# Fitting a minibinder to a Sce7726 family protein

The site on this Sce7726 family protein, from unclassified Ignavibacteria, posed a mixed chemical problem. Its helices and exposed strand edge placed greasy side chains among lysines and arginines, so a binder had to cover nonpolar surface while accommodating charges and backbone groups that would otherwise face water.

All the structures and binding effects here came from prediction, so they are plausible estimates and were never measured.

The target: MQDADIRKLLHPYLERKNRKYKDTIIVDELDLCSGLSRIDIAVINGIIHGYEIKSEEDTLNRLPNQISYYNKSLEKITIATNKSHIKKIDKFVPEWWGLILITDKDKQKRIIELRQARTNPLLNNLSLLQILWKNELISVSNKYNIKISCQSNKRKLRESIANCLDTSILSQEVRTALKSRQNWRS

The starting minibinder, 67 residues long: MRKKIDYDKIIEAIDSNKNIKMTVEDSDPKGVLGNVTVKLGGDPYHLRFLEMNSDALARLLIARKLR

The two are predicted to dock like this:
């Protein structure tokens, strides 16, 4: 199965898994770390849960760098892959990542959640803020009366906000900003 | 719950419909969402699954008869 086939299976699964959560948004191709990385699917409700797809045609060469970026930005991370990659992927990813196995046997396509994701223990304020656009960083700064220079770049804005707000508040503001976007690509 | 996952045995059990029990959480003509319990001689694995095809409900009913 190719990436597009796996994505078509994941969307109904994620929709059904999360339909009891009011205000759930499911988006494709969420940019992370100012566009340096991109998660295949993001589910946004009371948490930000990223889903990465590794089809049988993918190499795993980019996975170590993807892990580094995802671990900085996402509250939960799950990787969806096939039988040929599952053992190697499990060795590369932290144990708190979720694992989904995709199978296609006898024309039956299945999603099997082998391991549920746990909350990211590495999450910090700066990494969360890397999801936000500059205008969203300015909006958060204004909302909380955080002093910023008119010459501040995104890195300095993130540092100022990160030093002033608790992680729980930042996570909520990031989720609110994401839910308010009209265009999901940076 | 950070047990090592025996992928080969879990996949074999699901593919063979042996040592598994399935329950339906949500059914739809296009697909079935549910849970599968896989017993491999120790504590059971409780896994969430989705099966997609035009005959998903009929196949789930057949699997329920395989006890």
């Amino acid at each position: 199965m190719q990436d597009a086939d796996i994505r078509k299976l994941l969307h109904p699964y994620l929709e059904r898994k999360n339909r009891k959560y009011k205000d759930t948004i499911i988006v494709d191709e969420l940019d992370l770390c100012s566009g340096l990385s991109r998660i295949d699917i993001a589910v946004i409700n009371g948490i930000i849960h990223g889903y990465e797809i590794k089809s049988e045609e993918d190499t795993l060469n980019r996975l170590p760098n993807q892990i580094s970026y995802y671990n900085k930005s996402l509250e939960k991370i799950t990787i969806a892959t096939n039988k040929s990659h599952i053992k190697k992927i499990d060795k590369f990813v932290p144990e708190w990542w979720g694992l989904i196995l995709i199978t296609d046997k006898d024309k039956q396509k299945r999603i099997i959640e082998l391991r549920q994701a746990r909350t990211n223990p590495l999450l910090n304020n700066l990494s969360l803020l890397q999801i936000l656009w500059k205008n969203e960083l300015i909006s958060v700064s204004n909302k909380y009366n955080i002093k910023i220079s008119c010459q501040s770049n995104k890195r300095k804005l993130r540092e100022s906000i990160a030093n002033c707000l608790d992680t729980s508040i930042l996570s909520q503001e990031v989720r609110t900003a994401l839910k308010s976007r009209q265009n999901w690509r940076s | 719950m950070r047990k090592k996952i025996d992928y080969d045995k879990i996949i074999e059990a699901i593919d063979s419909n042996k040592n598994i029990k399935m329950t339906v959480e949500d059914s739809d003509p296009k697909g079935v969402l549910g849970n599968v319990t896989v017993k491999l001689g120790g504590d059971p694995y409780h896994l969430r699954f989705l099966e997609m095809n035009s005959d998903a409900l009929a196949r789930l009913l057949i699997a329920r008869k395989l006890r």

The binder laid its third strand along the target's strand from Lys109 to Glu113, with its first helix alongside. A script chose the swaps, and each design was compared with the baseline, the best design up to that point.

## The paired strand and the N-terminal loop

We began with R48F. The binder's Arg48 rested against the target's Tyr13 and shared a backbone hydrogen bond with Glu113. Predicted binding was reduced, and the complex could not be modelled with confidence. A rigid ring may have fitted poorly where a flexible, polar chain had been.

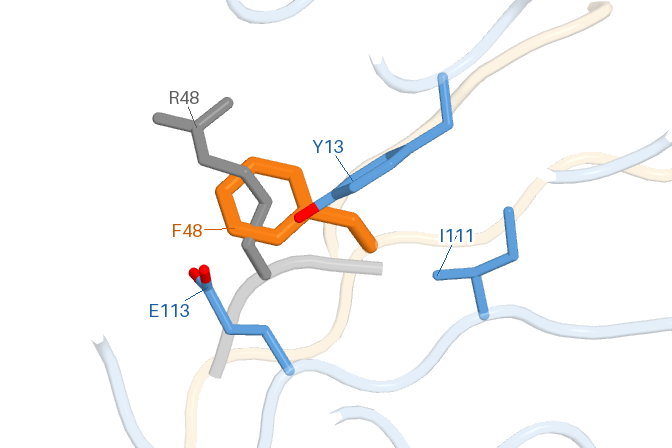
R48F beside the target's Tyr13, Ile111 and Glu113, with the old side chain gray, the new one orange and target residues blue. Throughout, dashed lines are the polar contacts of just the one model drawn; some don't hold up in repeat predictions, and the text doesn't count them.

R2D reversed a charge in the binder's opening loop, where Arg2 hydrogen-bonded to the backbone of the target's Glu95 and lay against the like-charged Arg115 and Arg118. The design ranked about level. Asp2 made no lasting contact, so relief from repulsion may have offset the lost interactions.

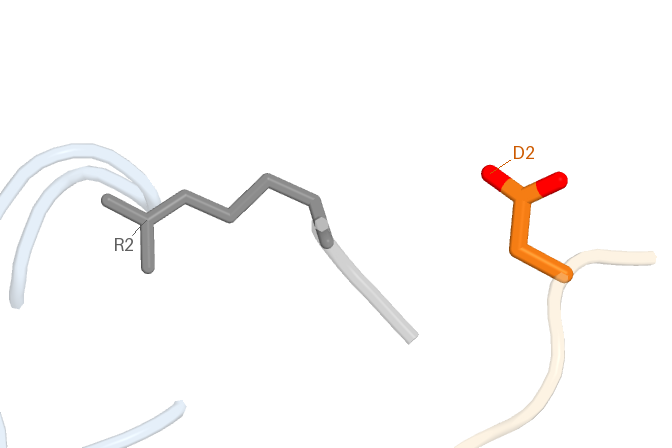
R2D, with the old binder superimposed on the new pose and no target residue near enough to draw.

Back on the strand, E51S removed a glutamate that hydrogen-bonded to the target's Gln108 and formed a salt bridge with Arg110. Predicted binding was essentially unchanged. Ser51 only grazed the target, but the binder's Asp55 took over the bridge to Arg110, which probably compensated.

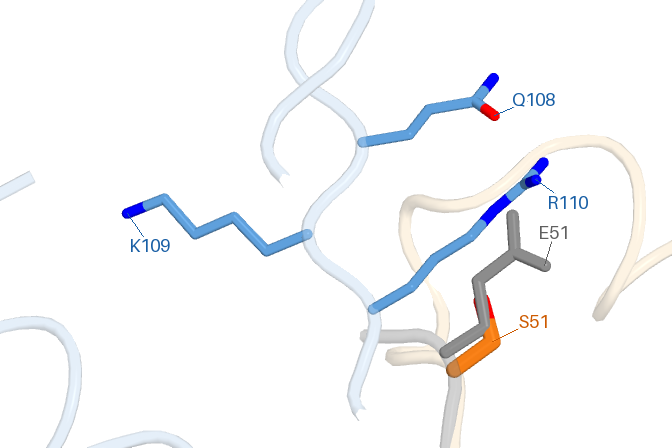
E51S near the target's Gln108, Lys109 and Arg110.

## The first helix at Leu101

The binder's Ile11 sat against the target's Lys83 and Leu101, and I11L shifted its branch point. The ranking hardly moved. Leu11 kept both neighbors and reached Thr103, suggesting that either aliphatic shape would serve. Ile11 stayed.

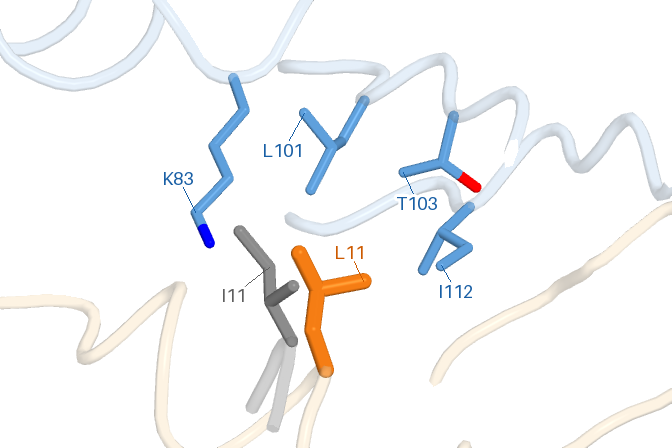
I11L among the target's Lys83, Leu101, Thr103 and Ile112.

I11H/E51R replaced that isoleucine along with the glutamate paired to the target's Arg110. This design ranked lower and gave no reliable pose. A polar ring against Leu101 or a positive charge facing Arg110 could each have been responsible.

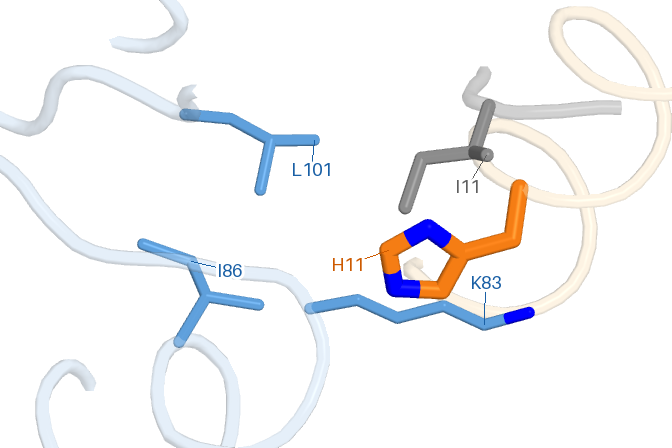
I11H, from I11H/E51R, with the target's Lys83, Ile86 and Leu101.

I11E put an acid into the same contact with Lys83 and Leu101. Predicted binding fell, again without a trustworthy complex. Despite the nearby lysine, stripping water from a carboxylate beside leucine was probably too costly.

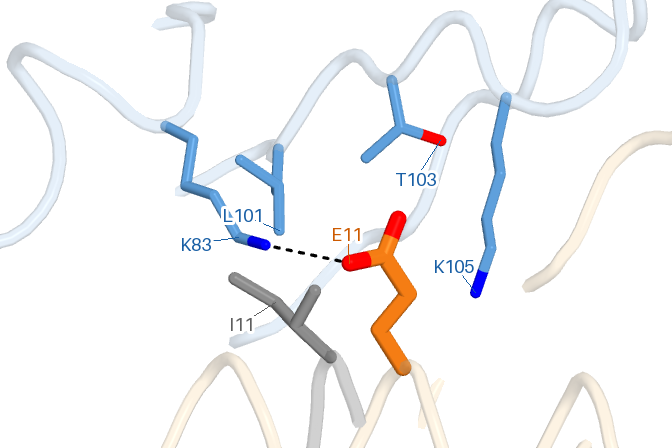
I11E near the target's Lys83, Leu101, Thr103 and Lys105.

## The strand against the target's first helix

L50F altered a binder leucine that touched the target's Tyr13, Arg16 and Ile111 and paired with the Ile111 backbone. Predicted binding improved, and this became the baseline. Phe50 retained those contacts and extended to Leu9 and Pro12, so the broader ring seemed to fill the space between helix and strand more completely.

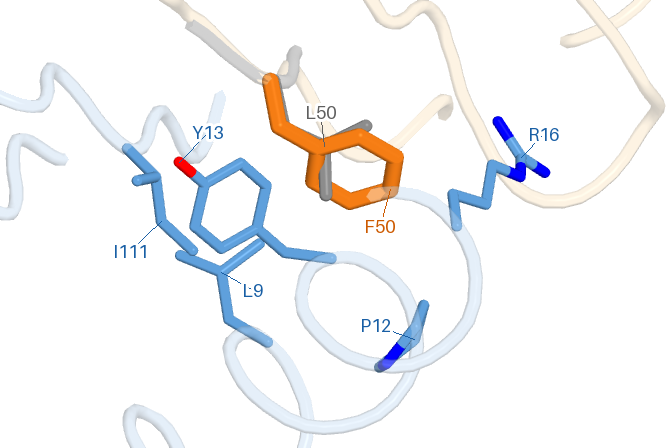
L50F with the target's Leu9, Pro12, Tyr13, Arg16 and Ile111.

F50I/S54E exchanged that ring, along with a loop serine that just brushed the target's Lys107. The design ranked far lower, with no dependable pose. Isoleucine may have lacked the reach to Leu9 and Pro12, though the new glutamate could also have contributed.

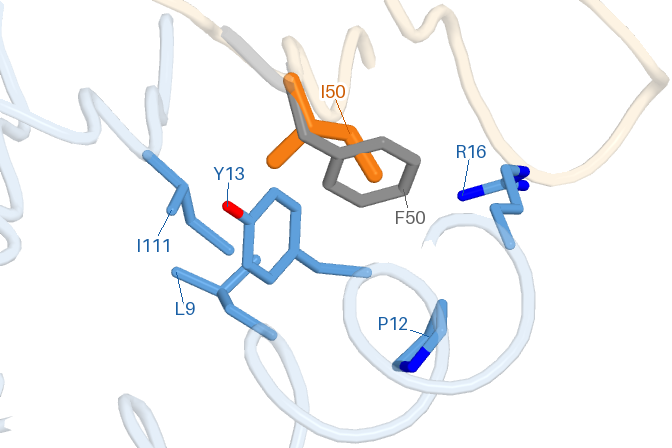
F50I, from F50I/S54E, amid the target's Leu9, Pro12, Tyr13, Arg16 and Ile111.

## Along the binder's first helix

Y7F removed a hydroxyl. The binder's Tyr7 nestled among the target's Ile86, Asp90, Leu99 and Leu114, donating a hydrogen bond to Asp90. The design ranked higher and was carried forward. Phe7 gave up that bond, kept the packing and also touched Lys87. In such a nonpolar setting, the hydrogen bond may not have repaid the cost of taking the hydroxyl out of water.

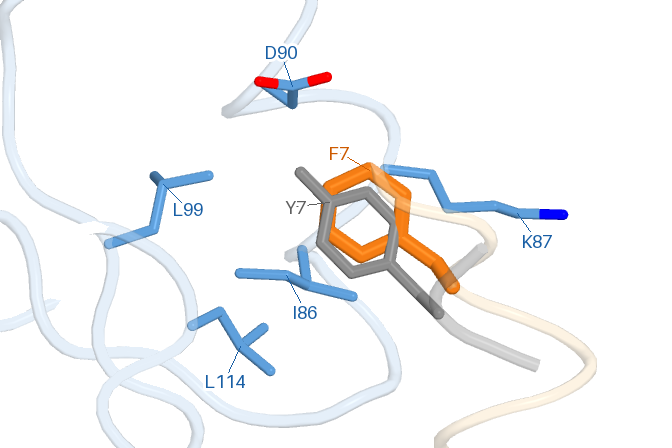
Y7F surrounded by the target's Ile86, Lys87, Asp90, Leu99 and Leu114.

Next came D15E/R48K. In the baseline, the binder's Asp15 formed a salt bridge with the target's Lys83 and a backbone hydrogen bond to Lys105, while Arg48 paired with the Glu113 backbone. Predicted binding improved, and both swaps were kept. Glu15 preserved the bridge and lay against Thr103 and Lys105, while Lys48 held the strand pairing. The binder's Ile10, Ile14 and Asn17 also gained contacts, as though the helix had settled more closely, but this design alone could not assign the credit.

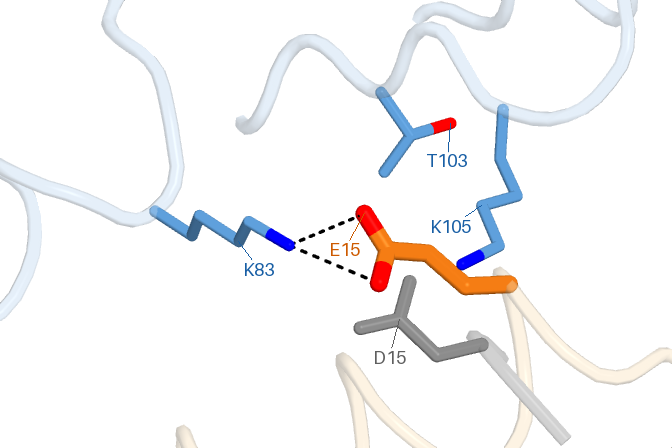
D15E, from D15E/R48K, beside the target's Lys83, Thr103 and Lys105.

I5G/I14V trimmed two binder isoleucines: Ile5, which touched the target's Leu114, and Ile14, which covered Thr103 and Ile112. The pair ranked lower. Gly5 had no persistent contact, Val14 no longer reached Thr103, and the binder's Ile10 left Leu114. Thinner nonpolar coverage was the likely cause, though neither swap was tested alone.

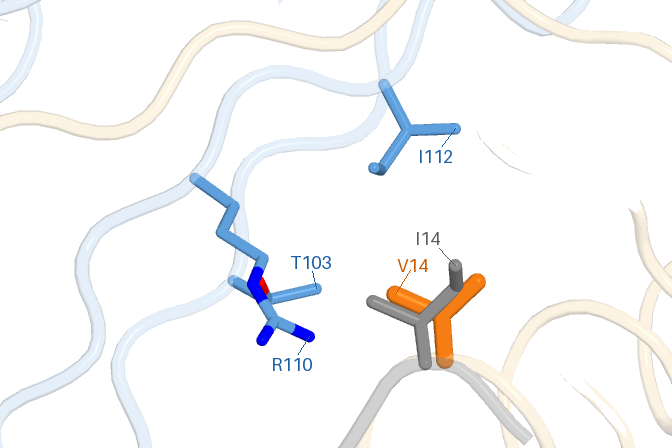
I14V, from I5G/I14V, near the target's Thr103, Arg110 and Ile112.

## The second helix and the strand edge

A56P changed an alanine in the binder's second helix that had no regular partner on the target. Predicted binding stayed about the same. Pro56 also remained clear of the target, and its position near the start of the helix may have made proline tolerable.

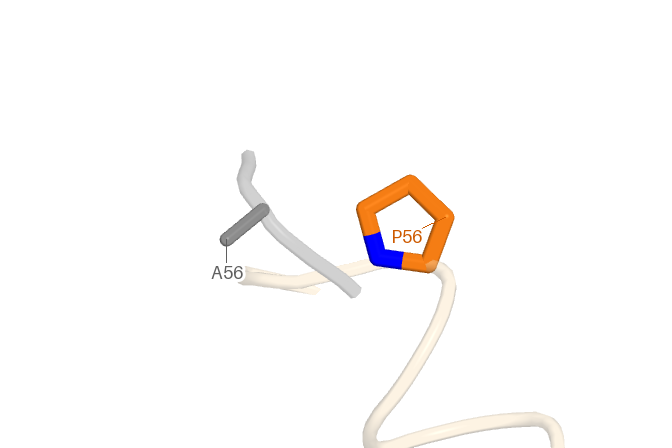
A56P, with the old binder overlaid on the new pose and no target residue within drawing range.

K48Q removed the charge from a binder residue whose contact was its backbone bond to the target's Glu113. It ranked alongside the baseline, which stood. Gln48 kept that bond and added hydrogen bonds to Tyr13 and Lys17, but these perhaps only replaced bonds to water.

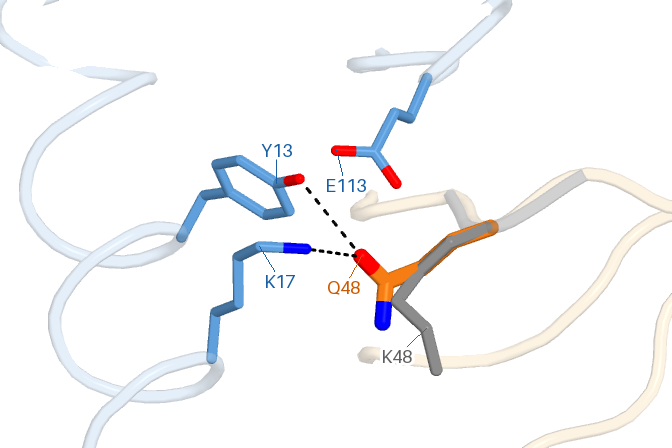
K48Q with the target's Tyr13, Lys17 and Glu113.

The binder's Met52 touched the target's Leu9 and paired with the Lys109 backbone, and M52V shortened it. There was no clear change in predicted binding. Val52 kept both interactions and leaned on Lys109, while the binder's Phe50 lost Leu9, apparently an even trade.

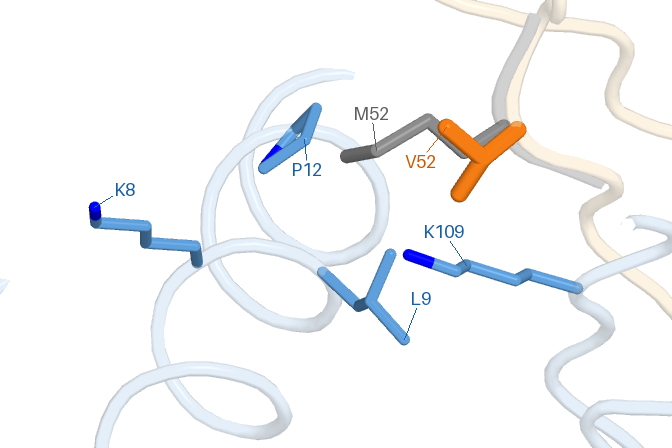
M52V near the target's Lys8, Leu9, Pro12 and Lys109.

K48R restored arginine where Lys48 paired with the target's Glu113. The design ranked about equally, so lysine stayed. Arg48 made the same backbone bond. Because this design carried D15E without R48K, it pointed to Glu15 as the source of the earlier gain.

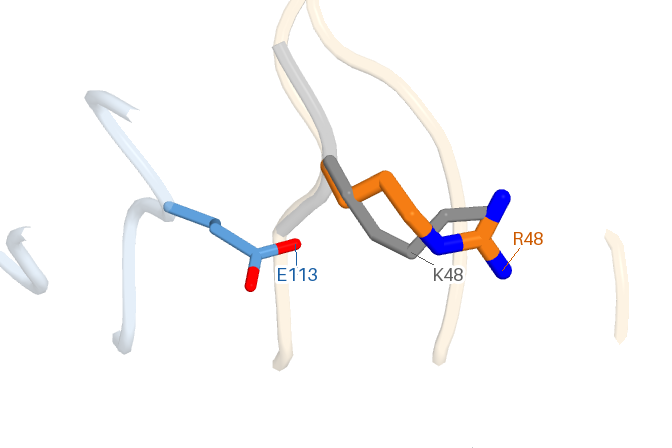
K48R beside the target's Glu113.

## The strand beside Ile112

E25Q/L47V changed the binder's Glu25, which had no stable target contact, and Leu47, which lay over the target's Ile112 and Leu114. Predicted binding was reduced. Gln25 still made no contact, while Val47 kept both neighbors and added Glu113, so the contacts did not explain the drop.

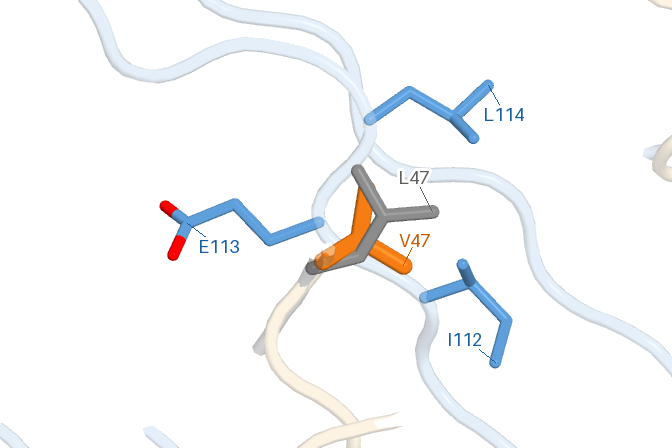
L47V, from E25Q/L47V, against the target's Ile112, Glu113 and Leu114.

L47V/F49L combined that same leucine swap with a change at the binder's Phe49, which only skimmed the target's Ile111 and Ile112. It ranked lower. Val47 retained its neighbors and Leu49 touched Arg110 and Ile112, but the binder's Ile11, Ile14 and Met22 each lost a target contact. Smaller strand residues may have supported the helix less well. L47V was common to both designs and therefore suspect, but it was never isolated.

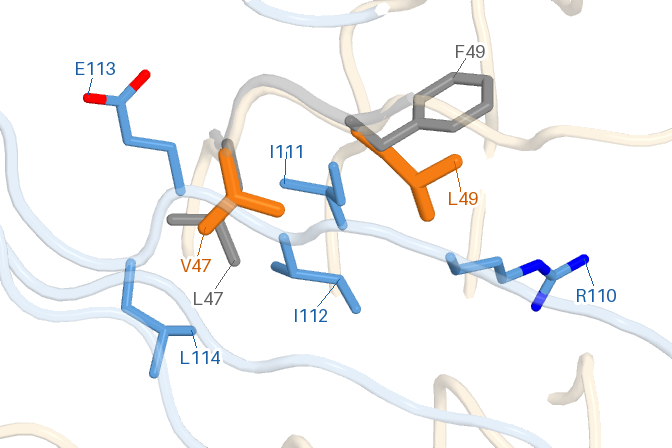
L47V/F49L along the target's strand from Arg110 to Leu114.

F49R put a charge in place of that ring, with its light contact on Ile111 and Ile112. Predicted binding dropped sharply, and no convincing pose emerged. The ring's slight target contacts hardly accounted for this. It may have helped pack the binder itself, or arginine may have been unwelcome near those isoleucines.

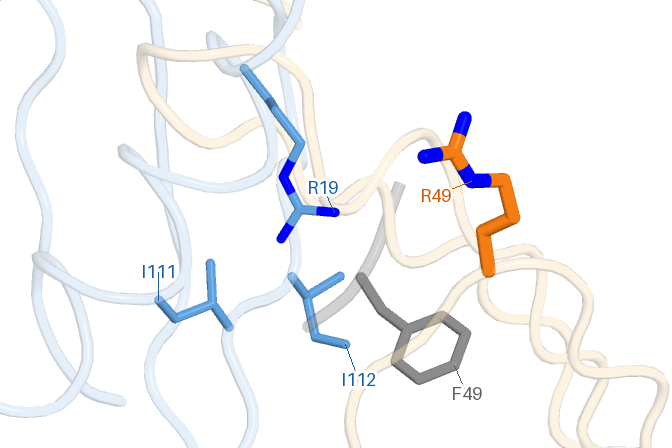
F49R, laid onto the earlier design's pose, with the target's Arg19, Ile111 and Ile112.

## The whole interface

The best design carried Y7F/D15E/R48K/L50F. It ranked far higher than the start, with a confidently predicted interface.

Its sequence: MRKKIDFDKIIEAIESNKNIKMTVEDSDPKGVLGNVTVKLGGDPYHLKFFEMNSDALARLLIARKLR

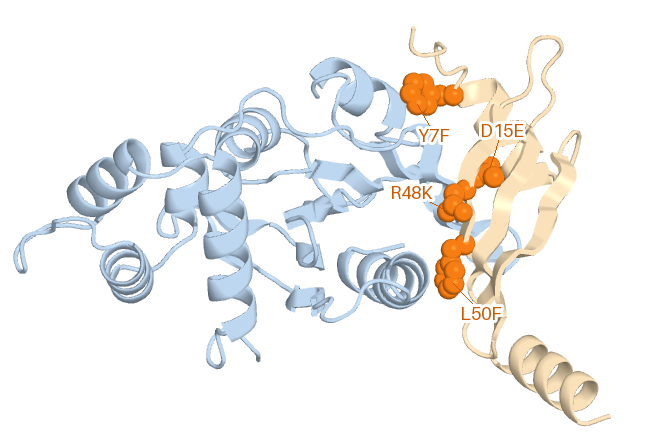
The final complex, with the target pale blue, the binder pale orange and the side chains that differ from the start as orange spheres.

The predictions favored a binder strand paired through positions 48, 50 and 52 with the target's Glu113, Ile111 and Lys109, flanked by nonpolar packing. Phenylalanine was preferred at binder position 50, against Leu9, Pro12 and Tyr13, and at position 7, against Ile86, Leu99 and Leu114. Position 11 suited isoleucine or leucine over Leu101, and position 15 appeared to suit glutamate, reaching Lys83 while lying across Thr103 and Lys105.

There was more freedom elsewhere on the binder. Position 48 accepted arginine, lysine or glutamine, position 52 accepted valine, and the single swaps at 2, 51 and 56 made little difference.

The predictions argued against phenylalanine at 48, glutamate at 11 and especially arginine at 49. With less certainty, since those swaps came in pairs, they also favored keeping Ile5, Ile14 and Leu47 at full size and avoiding isoleucine at 50.